# Mutating a nanobody against cytochrome c553

The target is bacterial cytochrome c553: MKRNHLIPYAAALLIGALHAPLHAETLAERAAPCLACHGENGQSETPEVPSLGGQPAPYLLIQLYLFREKQRTQEIMNDQTKGFTDDDLRNFSDFVAKLPPPQAAADGADAGRIERAKVLITQHRCNACHNLDLSGKENVPRIAAQREDYLVKTMREYKNNTRHGYEATMAEVLNPVTDEQIVDLAYYIARFK

The starting nanobody (VHH) is: EVQLVESGGGLVQTGDSLRLSCAASGSDSLIFEWAWFRQAPGKQRELVARVNIWGGTEYADFAKVRFTISRDTAKQTVYLQMSSLRPEDTAVYYCAVKVLSRTYWGQGTQVTVSS

Residues are numbered sequentially along each chain, not by an antibody scheme. All structures here are computed, and effects on binding are estimated from those models rather than measured.

In the starting model, the nanobody's CDR1 lies against a helical target surface formed by Pro58, Leu61, Ile62 and Tyr65. CDR3 shares that surface and extends to the target's Arg68, Asp86 and Arg90, while CDR2 reaches toward its Asn139 and Tyr166. Each mutant is built on, and compared with, the current lead, which is initially the starting nanobody.

## 1. Glutamate 33 to proline

Changing glutamate 33 to proline in CDR1 decreases predicted affinity. Glu33 has no steady target contact, yet the mutant cannot be placed confidently, so lost contacts do not explain the result. Proline restricts the backbone and may disturb neighboring Phe32, which does touch the target.

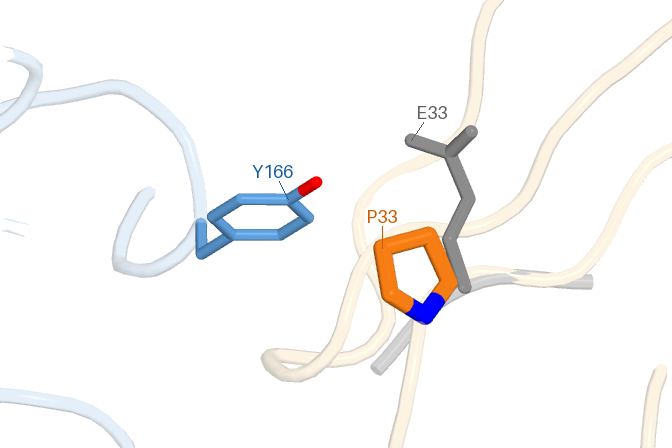
Glutamate 33 to proline, overlaid on the earlier pose near target Tyr166, with the old side chain gray, the new one orange and target residues blue. Only one of the repeated predictions is pictured each time, with dashes for its possible hydrogen bonds; a bond that most other predictions lack is treated as absent in the text.

## 2. Serine 101 to glutamine

Predicted affinity drops with serine 101 to glutamine in CDR3. Ser101 hydrogen bonds to the target's Arg68 and Asp86, and its backbone also bonds to Asp86. The mutant has no reliable pose. Glutamine is polar too, but probably too long to reproduce this close arrangement.

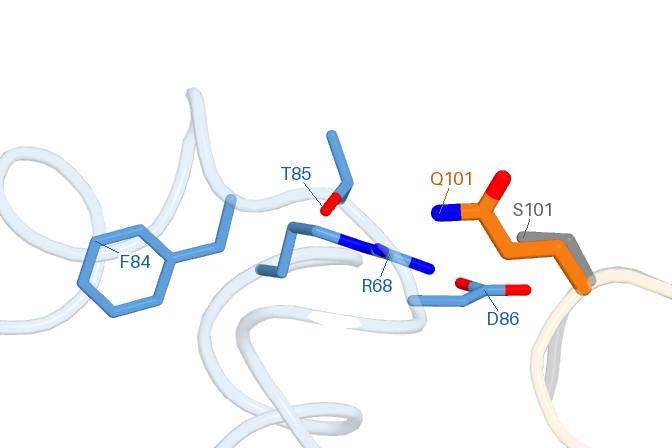
Serine 101 to glutamine, overlaid on the earlier pose, with target Arg68, Phe84, Thr85 and Asp86.

## 3. Lysine 98 to phenylalanine

Lysine 98 to phenylalanine, also in CDR3, lowers predicted affinity. Lys98 hydrogen bonds to the target's Tyr65, which a phenyl ring cannot do. That loss may contribute, although the mutant's placement is too uncertain to tell.

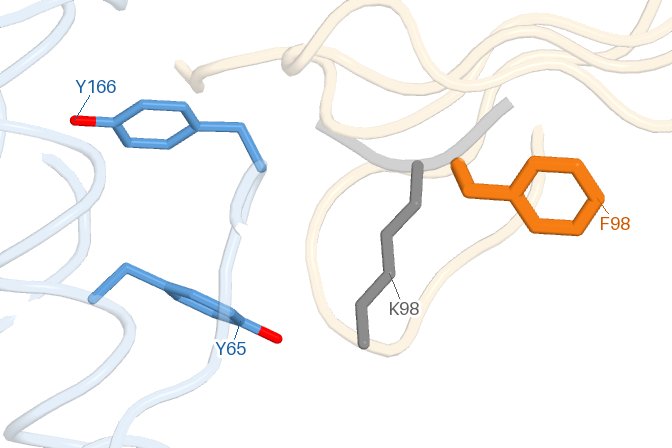
Lysine 98 to phenylalanine, with target Tyr65 and Tyr166.

## 4. Phenylalanine 32 to arginine

With phenylalanine 32 to arginine in CDR1, predicted affinity decreases. Phe32 rests against the target's Leu61, Ile62 and Tyr65, whereas the mutant finds no convincing pose. Replacing a fitted ring with a flexible, charged chain is likely costly on such a hydrophobic surface.

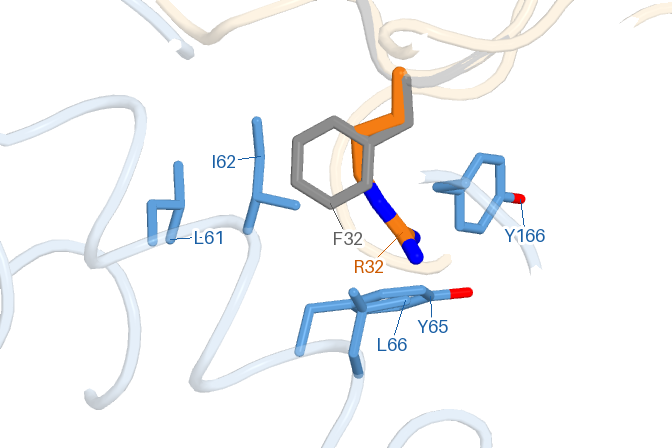
Phenylalanine 32 to arginine, overlaid on the earlier pose, with target Leu61, Ile62, Tyr65, Leu66 and Tyr166.

## 5. Lysine 98 to arginine

Mutating lysine 98 to arginine reduces predicted affinity. Arginine keeps the charge and could in principle donate the hydrogen bond to the target's Tyr65, but no dependable complex emerges. Since phenylalanine also fares worse, lysine's slim shape may matter as well as its chemistry.

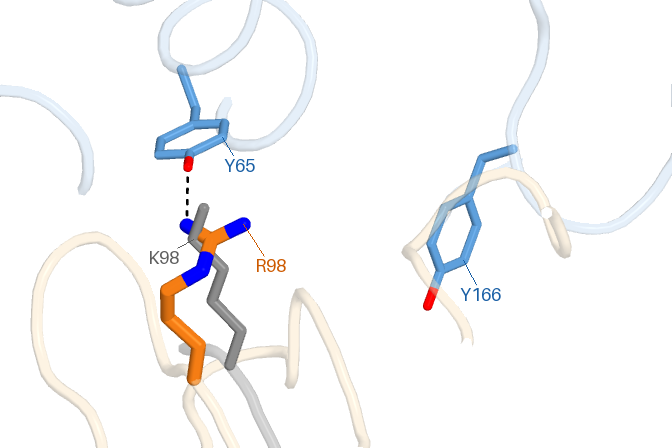
Lysine 98 to arginine, with target Tyr65 and Tyr166.

## 6. Phenylalanine 32 to isoleucine

Predicted affinity falls with phenylalanine 32 to isoleucine. The mutant's position on the target is uncertain, so hydrophobicity alone seems insufficient. A shorter, branched side chain probably cannot cover the target's Leu61, Ile62 and Tyr65 as the flat ring does.

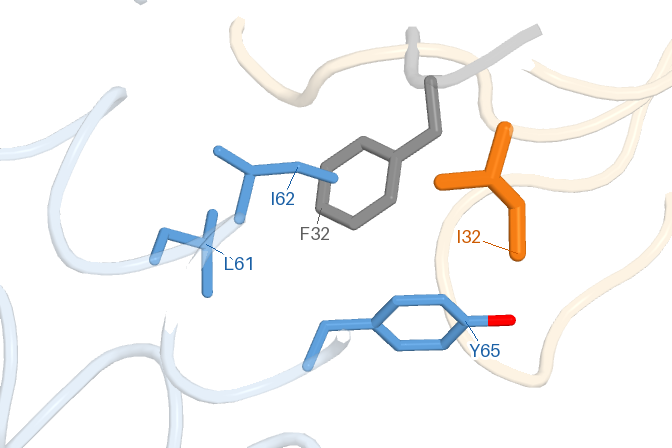
Phenylalanine 32 to isoleucine, with target Leu61, Ile62 and Tyr65.

## 7. Leucine 100 to glutamine

Leucine 100 to glutamine in CDR3 brings a decrease in predicted affinity. Leu100 nestles among the target's Leu61, Tyr65, Asp86 and Arg90, and the mutant lacks a trustworthy pose. Despite the two charged neighbors, this spot appears to suit leucine's compact, nonpolar shape better than an amide.

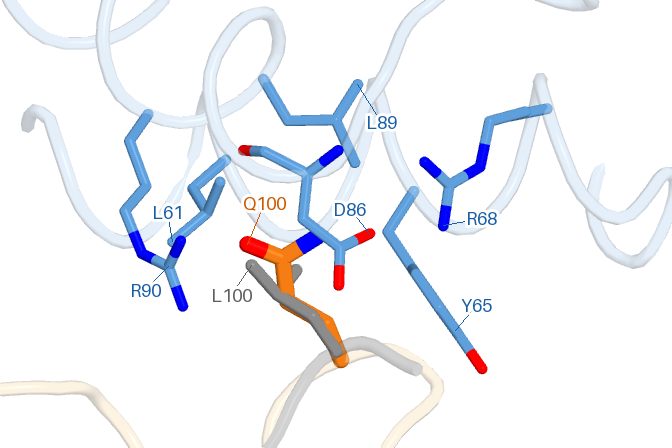
Leucine 100 to glutamine, overlaid on the earlier pose, with target Leu61, Tyr65, Arg68, Asp86, Leu89 and Arg90.

## 8. Serine 29 to glutamate

Serine 29 to glutamate in CDR1 greatly increases predicted affinity. Ser29 makes no lasting contact, while the longer, negatively charged Glu29 forms a salt bridge with the target's Arg90.

The pose also shifts. The nanobody's Trp54 gains the target's His164 but loses its Glu167, Leu30 leaves target Leu61, and Ile53 leaves target Asn139. The salt bridge is the likeliest source of the gain, though the repositioning may contribute. This mutant becomes the current lead.

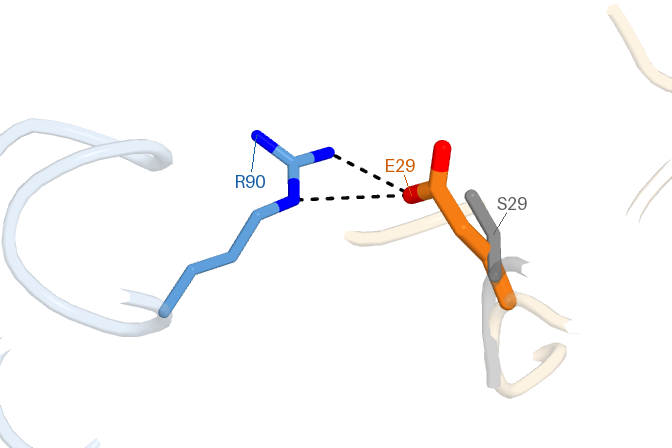
Serine 29 to glutamate, with target Arg90.

## 9. Leucine 100 to phenylalanine

On the Glu29 lead, leucine 100 to phenylalanine sharply decreases predicted affinity. Leucine still touches the target's Leu61, Tyr65, Asp86 and Arg90, but the mutant has no credible placement. Taken with glutamine, this suggests that the spot selects for both shape and nonpolar character, with a rigid ring being too bulky.

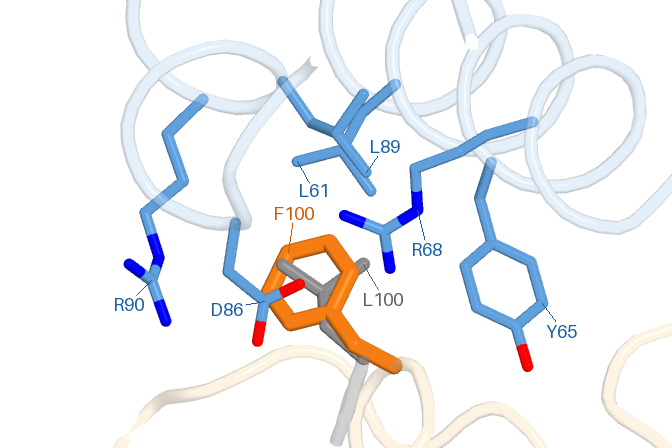
Leucine 100 to phenylalanine, with target Leu61, Tyr65, Arg68, Asp86, Leu89 and Arg90.

## 10. Leucine 30 to isoleucine

Predicted affinity rises with leucine 30 to isoleucine in CDR1. In the current lead, Leu30 touches only the target's Ile62, whereas Ile30 reaches Pro58 as well. The two side chains are isomers, so branching closer to the backbone probably just fits this nonpolar patch better. Ile30 is carried forward with Glu29.

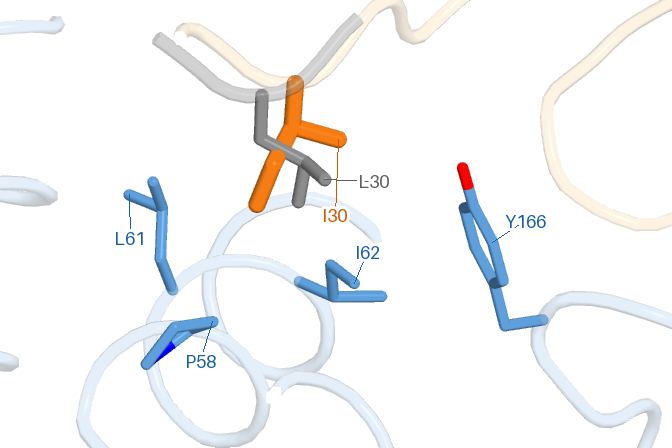
Leucine 30 to isoleucine, with target Pro58, Leu61, Ile62 and Tyr166.

## 11. Leucine 100 to phenylalanine

Repeated with Ile30 present, leucine 100 to phenylalanine again causes a large fall in predicted affinity. Leucine's packing against the target's Leu61, Tyr65, Asp86 and Arg90 gives way to an uncertain pose. The change in CDR1 apparently does nothing to accommodate the ring.

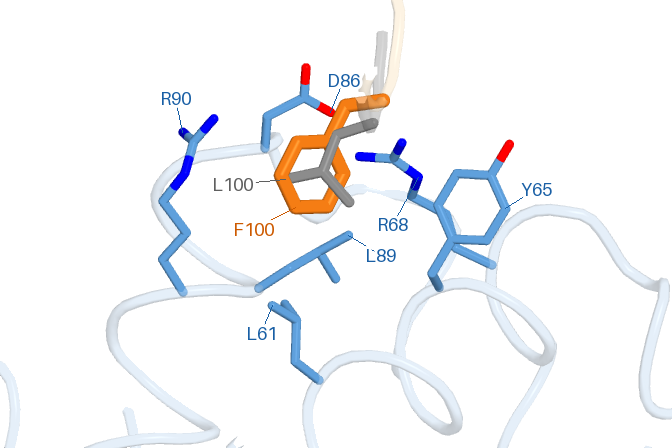
Leucine 100 to phenylalanine, with target Leu61, Tyr65, Arg68, Asp86, Leu89 and Arg90.

## 12. Phenylalanine 32 to tyrosine

Phenylalanine 32 to tyrosine decreases predicted affinity substantially. Both rings contact the target's Ile62 and Tyr65, so the visible differences lie elsewhere. The nanobody's Glu33 gains hydrogen bonds to target Tyr65 and Gln71, and its Asn52 gains one to Gln71.

However, Glu29 loses its salt bridge to target Arg90, and Ile30 comes away from target Pro58 and Ile62. The added hydroxyl seems to unseat CDR1, at a cost the new hydrogen bonds do not repay.

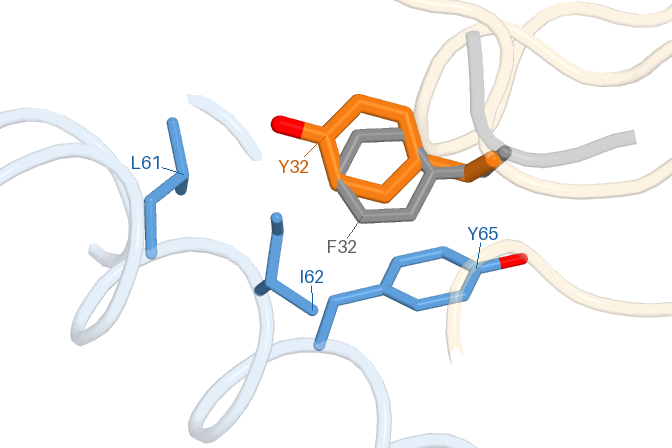
Phenylalanine 32 to tyrosine, with target Leu61, Ile62 and Tyr65.

## 13. Phenylalanine 32 to tryptophan

A steep decrease in predicted affinity follows phenylalanine 32 to tryptophan. Where Phe32 sits against the target's Ile62 and Tyr65, the larger indole yields no dependable pose. With arginine, isoleucine and tyrosine also worse, the position seems closely matched to phenylalanine's size, shape and lack of polarity.

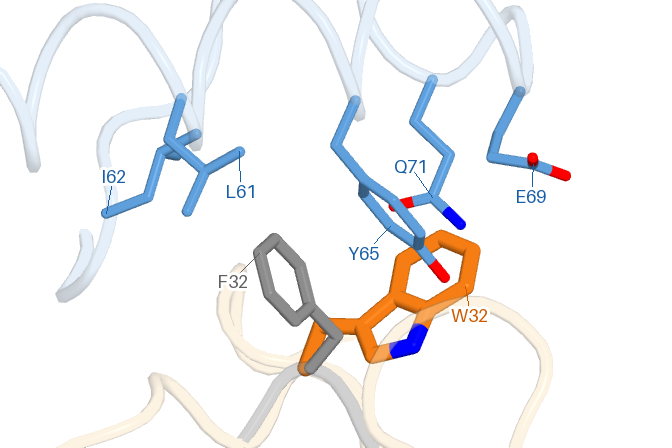
Phenylalanine 32 to tryptophan, overlaid on the earlier pose, with target Leu61, Ile62, Tyr65, Glu69 and Gln71.

## 14. Valine 99 to isoleucine

Valine 99 to isoleucine in CDR3 leaves predicted affinity essentially unchanged. Val99 only grazes the target's Asp86 and Arg90, and Ile99 makes no consistent contact, so the extra carbon seems to find nothing useful. The current lead keeps valine.

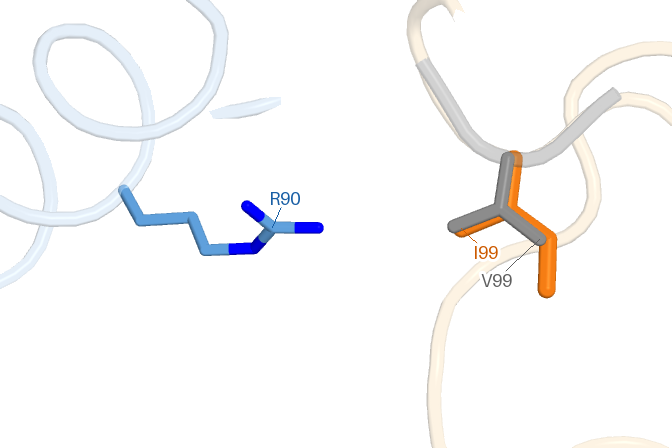
Valine 99 to isoleucine, with target Arg90.

## 15. Tryptophan 54 to valine

Changing tryptophan 54 to valine in CDR2 increases predicted affinity. Trp54 starts out with many contacts, but in the current lead it rests only on the target's His164. Val54 keeps that contact and adds target Leu66, while the nanobody's Asn52 now meets target Gln71. The smaller side chain may let the loop settle closer, and the mutation is kept.

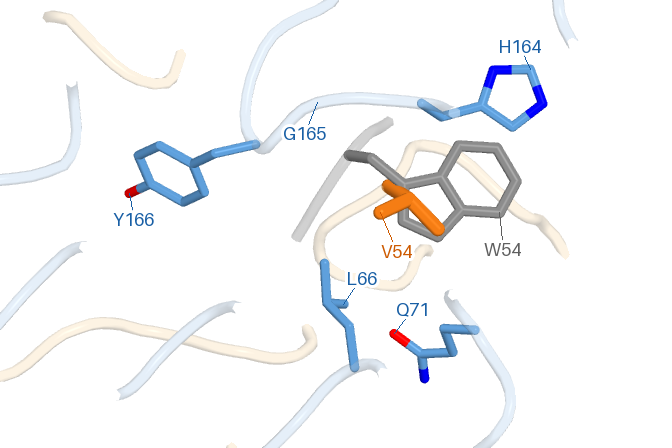
Tryptophan 54 to valine, with target Leu66, Gln71, His164, Gly165 and Tyr166.

## The resulting design and what the target wants

The best design combines Glu29, Ile30 and Val54: EVQLVESGGGLVQTGDSLRLSCAASGSDEIIFEWAWFRQAPGKQRELVARVNIVGGTEYADFAKVRFTISRDTAKQTVYLQMSSLRPEDTAVYYCAVKVLSRTYWGQGTQVTVSS

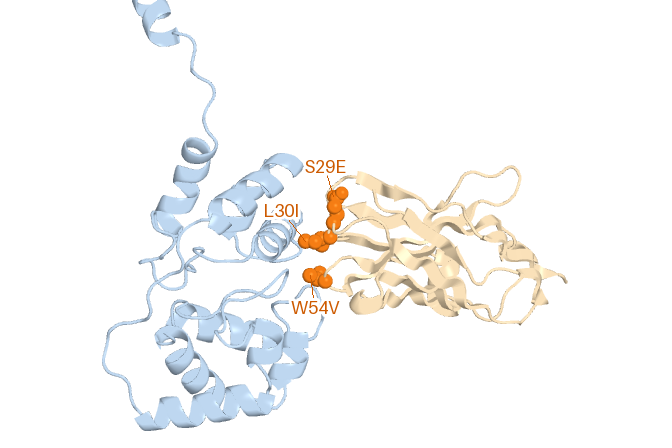
The whole final complex, with the target pale blue, the nanobody pale orange and side chains that differ from the start as orange spheres.

Its modelled interface is confident, and its predicted affinity is far above the starting nanobody's.

The predictions favor a closely fitted hydrophobic core over the target's Pro58, Leu61, Ile62 and Tyr65. On the nanobody, that means isoleucine at 30, phenylalanine at 32 and leucine at 100. In CDR2, they favor compact valine at 54 against target Leu66 and His164, beside Ile53, which touches target Ile62 and Tyr166.

Around that core, the models favor an acidic residue at 29 for the target's Arg90 and a small hydrogen-bonding serine at 101 for its Asp86. The nanobody's framework Arg71 and Thr73 also hydrogen bond to the target's Tyr166 backbone and Glu167, respectively, though neither position is tested by mutation.

The predictions argue against larger, more polar or differently shaped side chains at 32 and 100, glutamine at 101 and proline at 33. Lysine is preferred to both replacements at 98, even though its bond to target Tyr65 is not among the final contacts. Above all, they disfavor gaining hydrogen bonds at the expense of the Glu29 salt bridge and the hydrophobic packing beside it.